A minibinder and its variants against an excinuclease domain

The starting design was a helical minibinder of 92 residues, set against an excinuclease ABC C subunit domain protein from Cyanobacteriota.

Target sequence: MPTNDSDLQIQARRILDAIAFIPFEQCQPLTRGFETIPARPGIYAIRHRTDGLLYIGKTKSLRGRFSGGHKAFLWAWLDKYSAEDIRIAVQTISHWQNPALLLELEAIILRATEPPYNVQIPTEM

Starting binder: SEIEKLIEELKKQMLINEDKSDEIYQYLIDKFNLNLLDLKEKEAKAKKKGKEKLIKKVKIEILKIMIEQLKTNDPKEIKKLLKKQQKVIDKL

Structure prediction before any mutation:
């Protein structure tokens, strides 16, 4: 069901609170198997202990997204960040079947945060 | 330093490949992450044995191989370079 602009902003703010502003110590540490991350659709943030938000993305499977590797981890390695200082925060999304809504939510969040490892940030039309 | 120059060159190659969005680029990113995990484990062991010179040499060679992998589109060459990279990591 389509939502109006204010509902999208409220939903985007709730997602952002869940992935960008929870305490770093509550975020998931990097593990080989990512067993604690659900295999469900969602939006995620890659966080640094002191430098904050590095990358935001969406995926059909949160666990699947991290099992093979991620360009943000390579970029973090090139910036000489320690793996102990990188964590992941995730938020499952129950309405994955509405891809236009999910794209709009992601765009709102990316424009608001401009994470350094997101090379392309959607512009407003 | 040589390592810093290689890191800057690798960053340039990653940006050049970012908008290609092809299967070869994503395959390489997945393999680089797996090799970095293996390297981290072996580096910790080598540091306990005082092998800092070998660690530096291995890092330089790995960075050079990654750069060459991003410059080629030939899957057979990429596969050769991945095997070479694993052999370099295994020196630690």
């Amino acid at each position: 069901m389509p939502t109006n602009d204010s509902d999208l902003q409220i939903q985007a703010r709730r997602i952002l609170d869940a992935i960008a502003f929870i305490p770093f110590e509550q975020c998931q540490p990097l593990t080989r198997g990512f067993e604690t991350i659900p295999a469900r659709p969602g939006i995620y943030a890659i966080r640094h202990r002191t430098d904050g938000l590095l990358y935001i993305g969406k995926t059909k499977s949160l666990r699947g997204r991290f099992s093979g590797g991620h360009k943000a981890f390579l970029w973090a390695w090139l910036d000489k960040y320690s793996a102990e200082d990188i964590r992941i925060a995730v938020q499952t999304i129950s309405h994955w079947q509405n891809p236009a809504l999910l794209l709009e939510l992601e765009a709102i969040i990316l424009r608001a945060t401009e994470p350094p490892y997101n090379v392309q940030i959607p512009t407003e039309m | 330093s040589e390592i810093e120059k290689l890191i800057e060159e690798l960053k340039k190659q990653m940006l050049i490949n970012e908008d290609k969005s092809d299967e070869i680029y994503q395959y390489l990113i997945d393999k680089f992450n797996l090799n970095l995990l293996d390297l981290k484990e072996k580096e910790a062991k080598a540091k306990k044995k005082g092998k800092e010179k070998l660690i530096k040499k291995v890092k330089i060679e790995i960075l050079k191989i990654m750069i060459e992998q991003l410059k080629t589109n030939d899957p057979k060459e990429i596969k050769k370079l991945l095997k070479k990279q694993q052999k370099v990591i295994d020196k630690l």

The binder's first helix lay along the target's L74, W75 and L78, with salt bridges around that hydrophobic patch. Its second helix ran past the target's G68 to K71 and reached W77 and R32, while its third also touched W77. All structures here were computed, so every binding effect is a prediction rather than a measurement.

1. Applied to the starting design, our first baseline, L15Y disfavored predicted binding. On helix 1, leucine had rested against the target's W75 and V119. Tyrosine is larger and carries a hydroxyl, so it may have fitted that nonpolar spot poorly, but the variant could not be placed reliably. The baseline stayed.

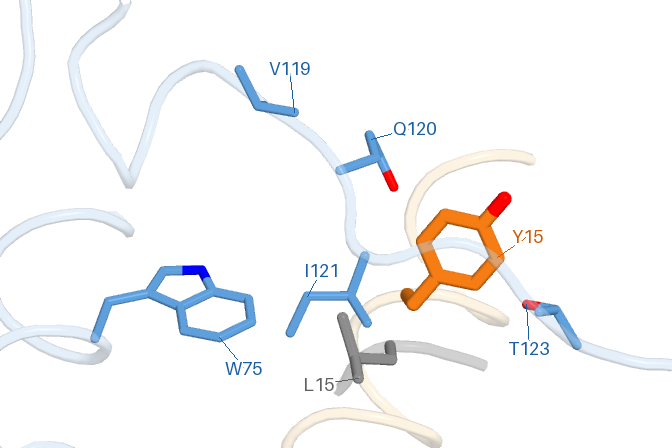
L15Y is shown near target W75, V119, Q120, I121 and T123, with the old side chain gray, the new one orange and target residues blue. The close-ups each come from a single predicted structure, whose polar contacts are dashed; the text follows the consensus of the predictions, so the two can differ.

2. The next step tried L10F, L15I and E18W; modeled binding dropped, and all were discarded. These helix 1 positions had met the target's L78, W75 and K71, respectively. Tryptophan cannot replace glutamate's salt bridge to K71, a plausible cost, though three mutations and an uncertain structure left the cause open.

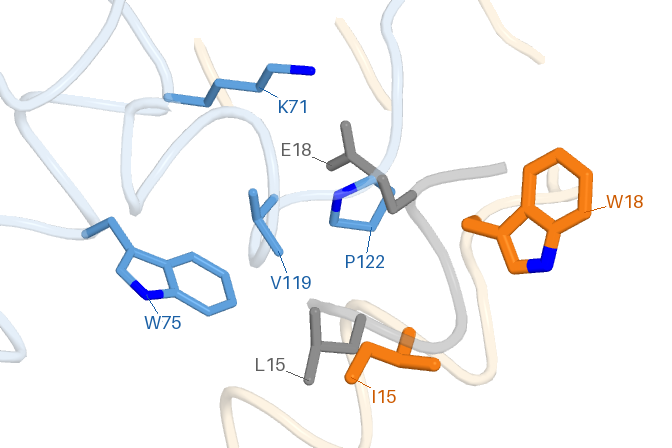
E18W and L15I appear with target K71, W75, V119 and P122.

3. When E18Q and L36M were introduced, predicted binding weakened, and neither was kept. Glutamine preserved the shape of E18 but removed the charge that had paired with the target's K71. On helix 2, a more flexible methionine replaced the leucine touching the target's W77. Either could have mattered.

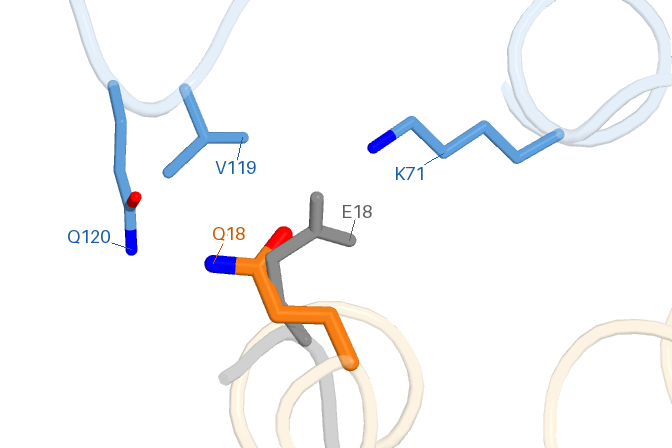
E18Q is overlaid on the baseline's pose, beside target K71, V119 and Q120.

4. The computed effect of L10F with L39Y on binding was negative, so the baseline stood. L10 had leaned on the target's L78, while L39, on helix 2, had only grazed the target's W77. Two added rings may have crowded the interface, but no dependable complex emerged to show it.

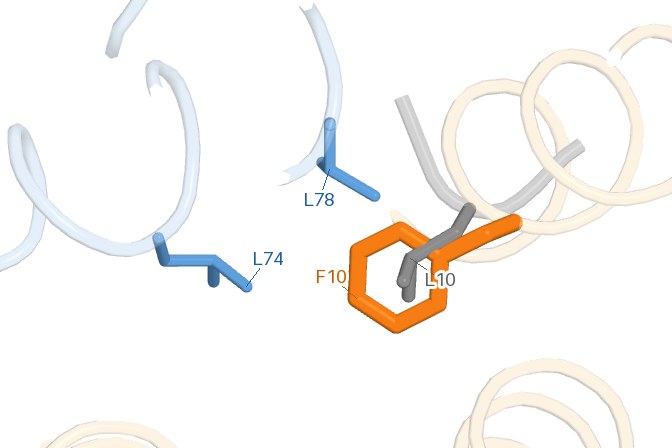
L10F is drawn with target L74 and L78.

5. Predicted binding after M14Y, L15Y and E18F was reduced, and the set was dropped. M14 and L15 had together covered the target's L74, W75 and V119, with E18 pairing alongside with target K71. Three aromatics added bulk and erased a charge, perhaps spoiling an existing fit. L15Y had already fared poorly alone.

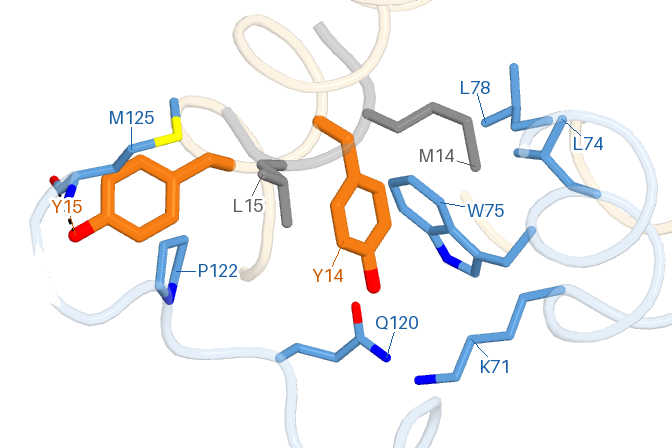
M14Y and L15Y are shown among target residues including K71, L74, W75 and L78.

6. Applied to the baseline, N33H was roughly neutral for predicted binding and was not adopted. On helix 2, asparagine had touched the target's G69 and hydrogen-bonded to the H70 backbone. Histidine kept the first contact and exchanged the bond for packing against target F73, while the binder's L15 lost target V119. Gains and losses may have canceled.

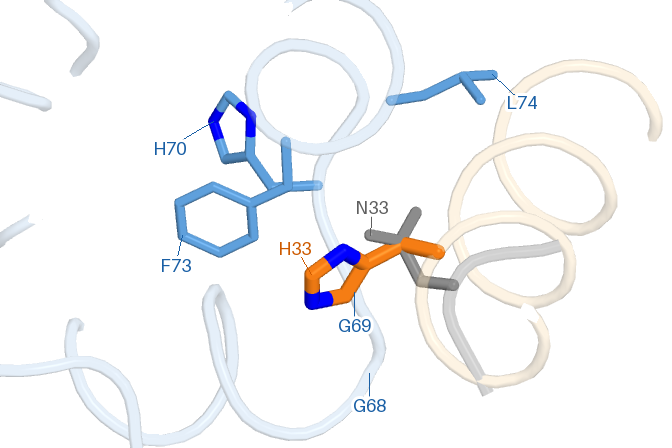
N33H appears beside target G68, G69, H70, F73 and L74.

7. This step tried K11L; modeled binding fell, and lysine stayed. K11 had done two jobs on helix 1: its hydrocarbon stem lay against the target's W75 and L78, and its charged tip paired with D79. Leucine could offer only the hydrophobic half, a likely reason for the decline.

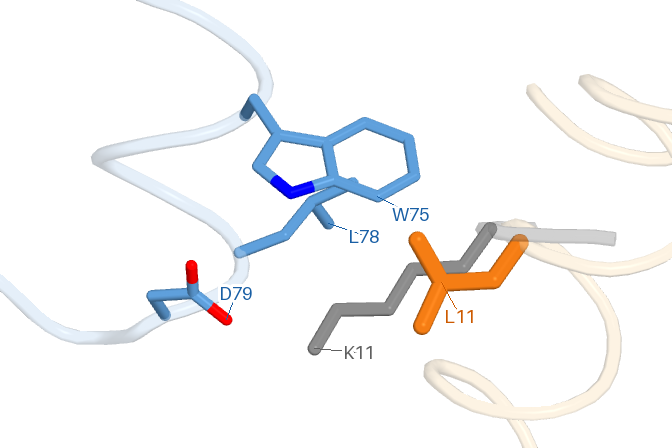
K11L is superimposed on the baseline's pose, with target W75, L78 and D79.

8. With K11Y introduced, binding was predicted to weaken, and the baseline was retained. A ring might in principle suit the target's W75 and L78, but tyrosine brings no positive charge for its D79. Although the new contacts were unresolved, two different neutral replacements now pointed toward the value of that salt bridge.

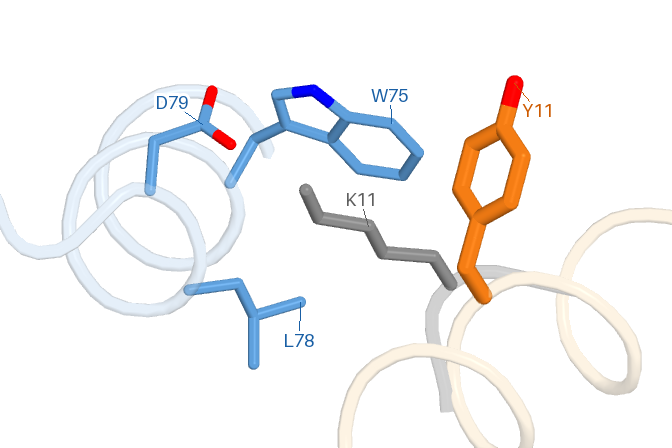
K11Y is laid onto the baseline's pose, near target W75, L78 and D79.

9. The predicted effect of E4Q, K11D and E41F on binding was negative, and none carried forward. The original residues had formed salt bridges with the target's K80, D79 and R32, respectively. All those pairings became impossible, and aspartate may also have repelled D79. The separate costs could not be untangled.

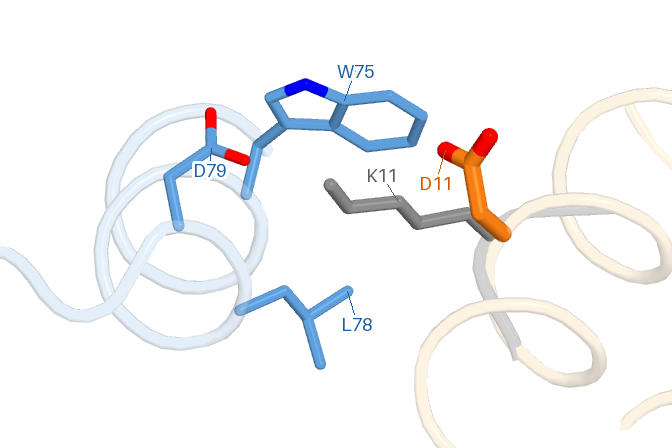
K11D is shown on the baseline's pose, alongside target W75, L78 and D79.

10. After K11I, D30T and N33I, computed binding was reduced, leaving the baseline in place. Besides removing the charge facing the target's D79, this step altered helix 2 where it followed the target's G68 to H70. Exposed backbone generally suits polar partners, and isoleucine's side chain cannot hydrogen-bond as asparagine's had, so both sites may have suffered.

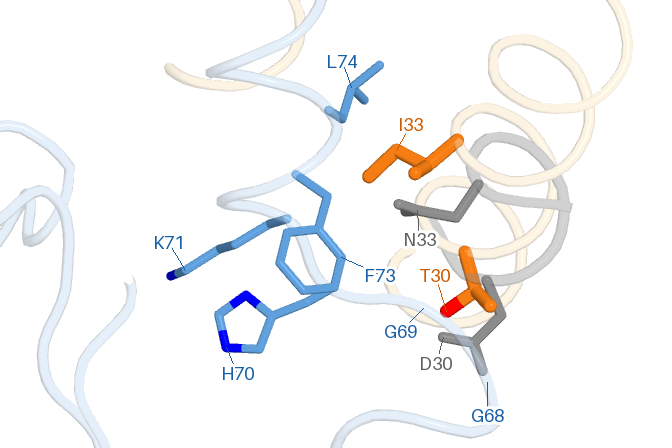
N33I and D30T are overlaid on the baseline's pose, near target G68 to K71, F73 and L74.

11. Applied together, M14A, E18Q and E43L disfavored modeled binding and were set aside. Alanine removed most of the side chain covering the target's L74 and W75, and glutamine neutralized the partner of its K71. E43, on helix 2, had made no lasting target contact, so the other two seemed likelier causes.

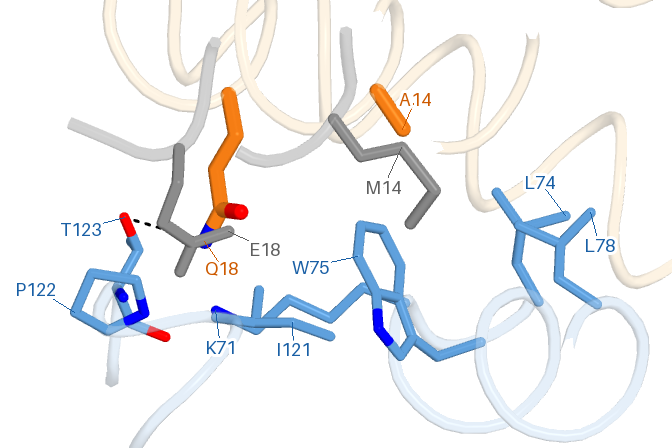
E18Q and M14A appear with target residues including K71, L74, W75 and L78.

12. Next came L36I; predicted binding rose sharply, and this variant became the baseline. Leucine had touched the target's W77, whereas isoleucine reached both L74 and W77. Elsewhere, the binder's K40 gained contact with target E84, and its L15 lost target V119. Leucine and isoleucine are isomers that differ in where they branch, so the benefit probably came from shape, perhaps through a small change in how helix 2 sat.

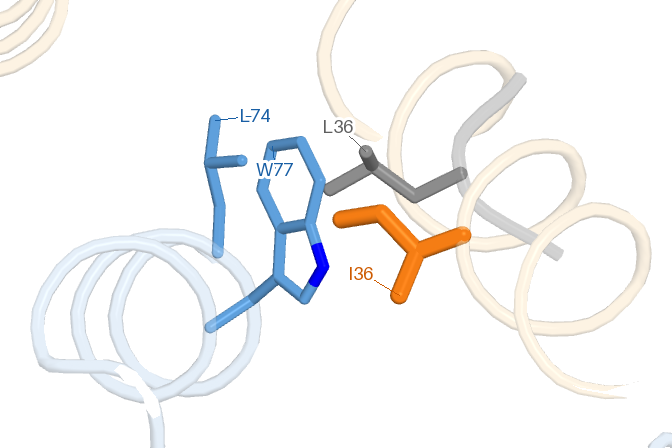
L36I is drawn with target L74 and W77.

13. When E4D was introduced, modeled binding weakened, so glutamate stayed. In this baseline E4, near the start of helix 1, had only brushed the target's K80, and the shorter aspartate actually formed a salt bridge with it. However, the binder's N33 lost target F73, and its K40 shifted from target E84 to W77. Those distant changes may have outweighed the local gain.

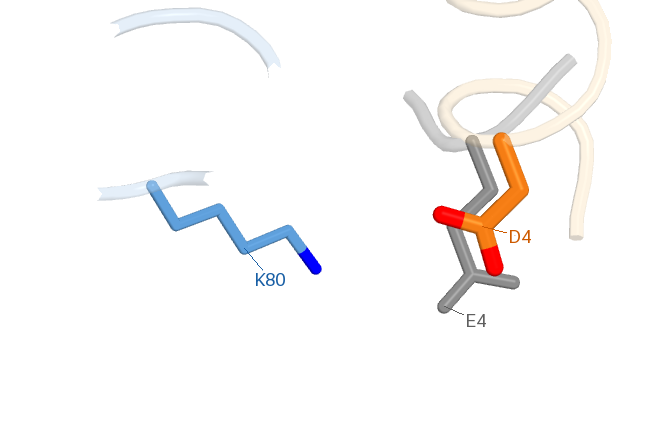
E4D is shown beside target K80.

14. The computed effect of L15V, F32I and L39I on binding was negative, and they were not kept. V15 held the target's W75 while trading P122 for V119, and I32 still met the target's L74. I39 lost hold of target W77, and the binder's N33, L37 and K40 lost packing against target F73, R32 and E84, respectively. Helix 2 seemed to sit less snugly.

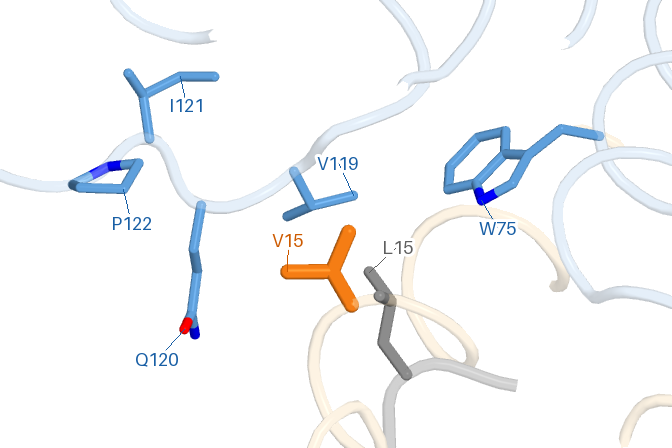
L15V appears with target W75 and V119 to P122.

15. Predicted binding after L10R, L34K and I36K was greatly reduced, and the baseline stood. L10 had covered the target's L78, and I36 its L74 and W77, so charges now occupied two hydrophobic contact sites. L34 had skimmed the target's R32, which lysine might repel. Both explanations were plausible, but the variant had no trustworthy placement.

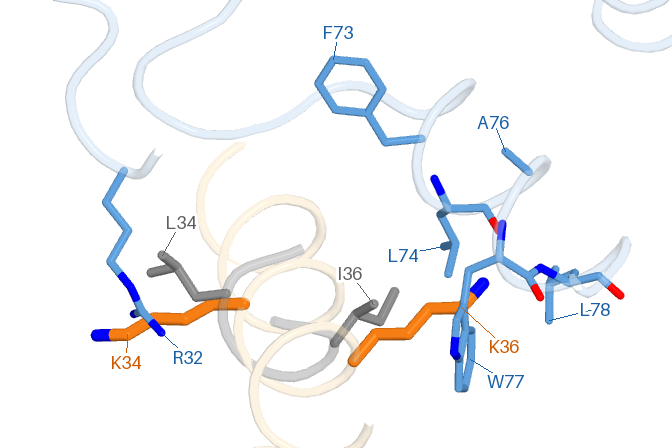
I36K and L34K are laid onto the baseline's pose, with target residues including R32, L74 and W77.

16. Applied to the baseline, K11M and N33I strongly disfavored predicted binding and were rejected. Methionine resembles lysine's stem but cannot form its salt bridge with the target's D79. N33 had nestled against the target's G69 and F73 while bonding to the H70 backbone. Removing two polar anchors at once may explain the large decline.

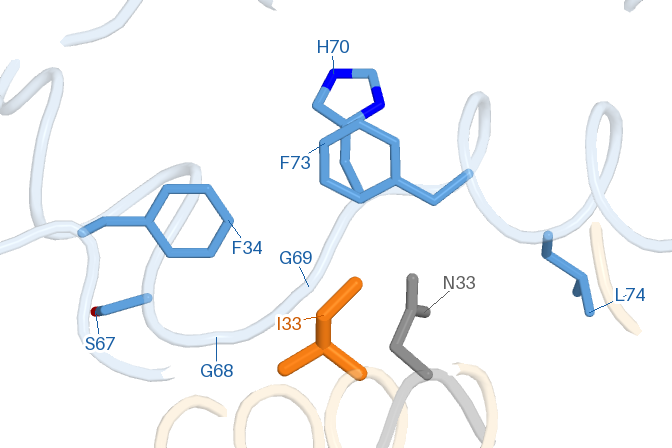
N33I is shown among target residues including G68, G69, H70 and F73.

17. This step tried L10V, D30R and L34S; modeled binding rose substantially, and all three entered the baseline. V10 kept contact with the target's L78, and R30 with its G68. Serine turned a glancing touch on the target's R32 into a hydrogen bond, and the binder's D38 gained a salt bridge to the same arginine. A more polar setting probably suited that loop residue, though no mutation was tested alone.

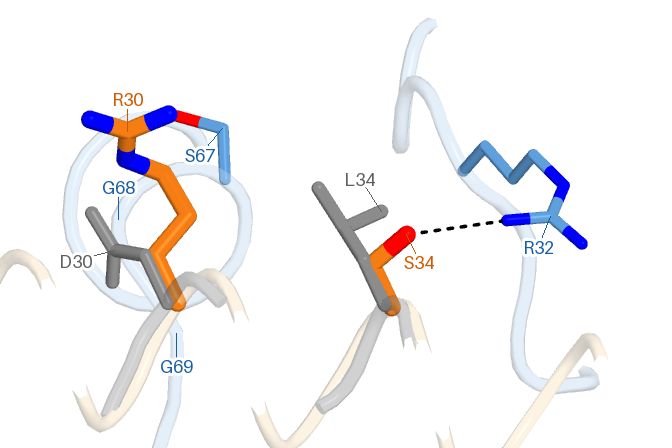
D30R and L34S appear with target R32, S67, G68 and G69.

18. With E4D and L70F introduced, predicted binding improved, and both were kept. Position 4 paired with the target's K80 before and after. On helix 3, L70 had lacked a stable target contact, but the larger phenylalanine reached the target's L74. The binder's Q26 gained hydrogen bonds to the target's G68 and G69 backbone, and its F32 reached target W77. In exchange, S34 lost its bond to target R32, and I36 left target L74 and W77. Since E4D alone had been unfavorable, L70F seemed the likelier contributor, although that comparison involved a different baseline.

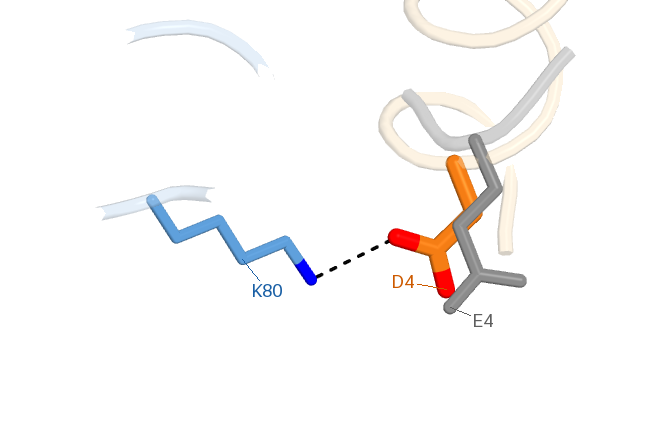
E4D is drawn with target K80.

The best design overall came from step 18. It carried E4D, L10V, D30R, L34S, L36I and L70F, and its predicted binding was far better than the starting design's, with a confidently modeled interface.

Final binder: SEIDKLIEEVKKQMLINEDKSDEIYQYLIRKFNSNILDLKEKEAKAKKKGKEKLIKKVKIEILKIMIEQFKTNDPKEIKKLLKKQQKVIDKL

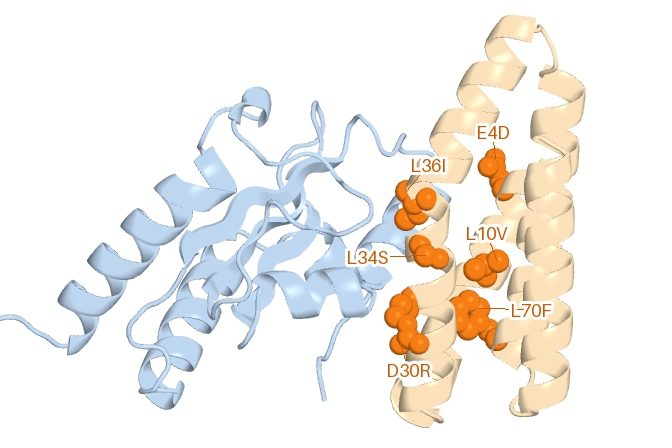
The whole final complex is shown with the target pale blue, the binder pale orange and side chains that differ from the start as orange spheres.

So what did this target want from a binder? The predictions favored a closely fitted hydrophobic cover for its L74, W75, W77 and L78. The binder supplied I7, V10, M14 and L15 from helix 1, F32 from helix 2, and I62, L63, M66 and F70 from helix 3. Isoleucine at binder position 36, which ended up against the target's F73, was the one gain traced to a single mutation.

Around that patch, the predictions favored complementary charges: lysine at binder position 11 for the target's D79, and acidic residues at 4 for target K80, at 18 for target K71, and at 38 and 41 for target R32. The binder's Q26 and N33 offered amides to the target backbone from G68 to H70, though histidine was tolerated at 33. Serine at 34 and arginine at 30 were favored as part of a group, with valine at 10.

The predictions argued against removing the binder's positive charge at 11 or placing tyrosine at 15. Less certainly, because these mutations came in combinations, they also disfavored neutralizing E18, putting isoleucine at 33, adding aromatic bulk at 10 or 14, and introducing charges at 10 or 36.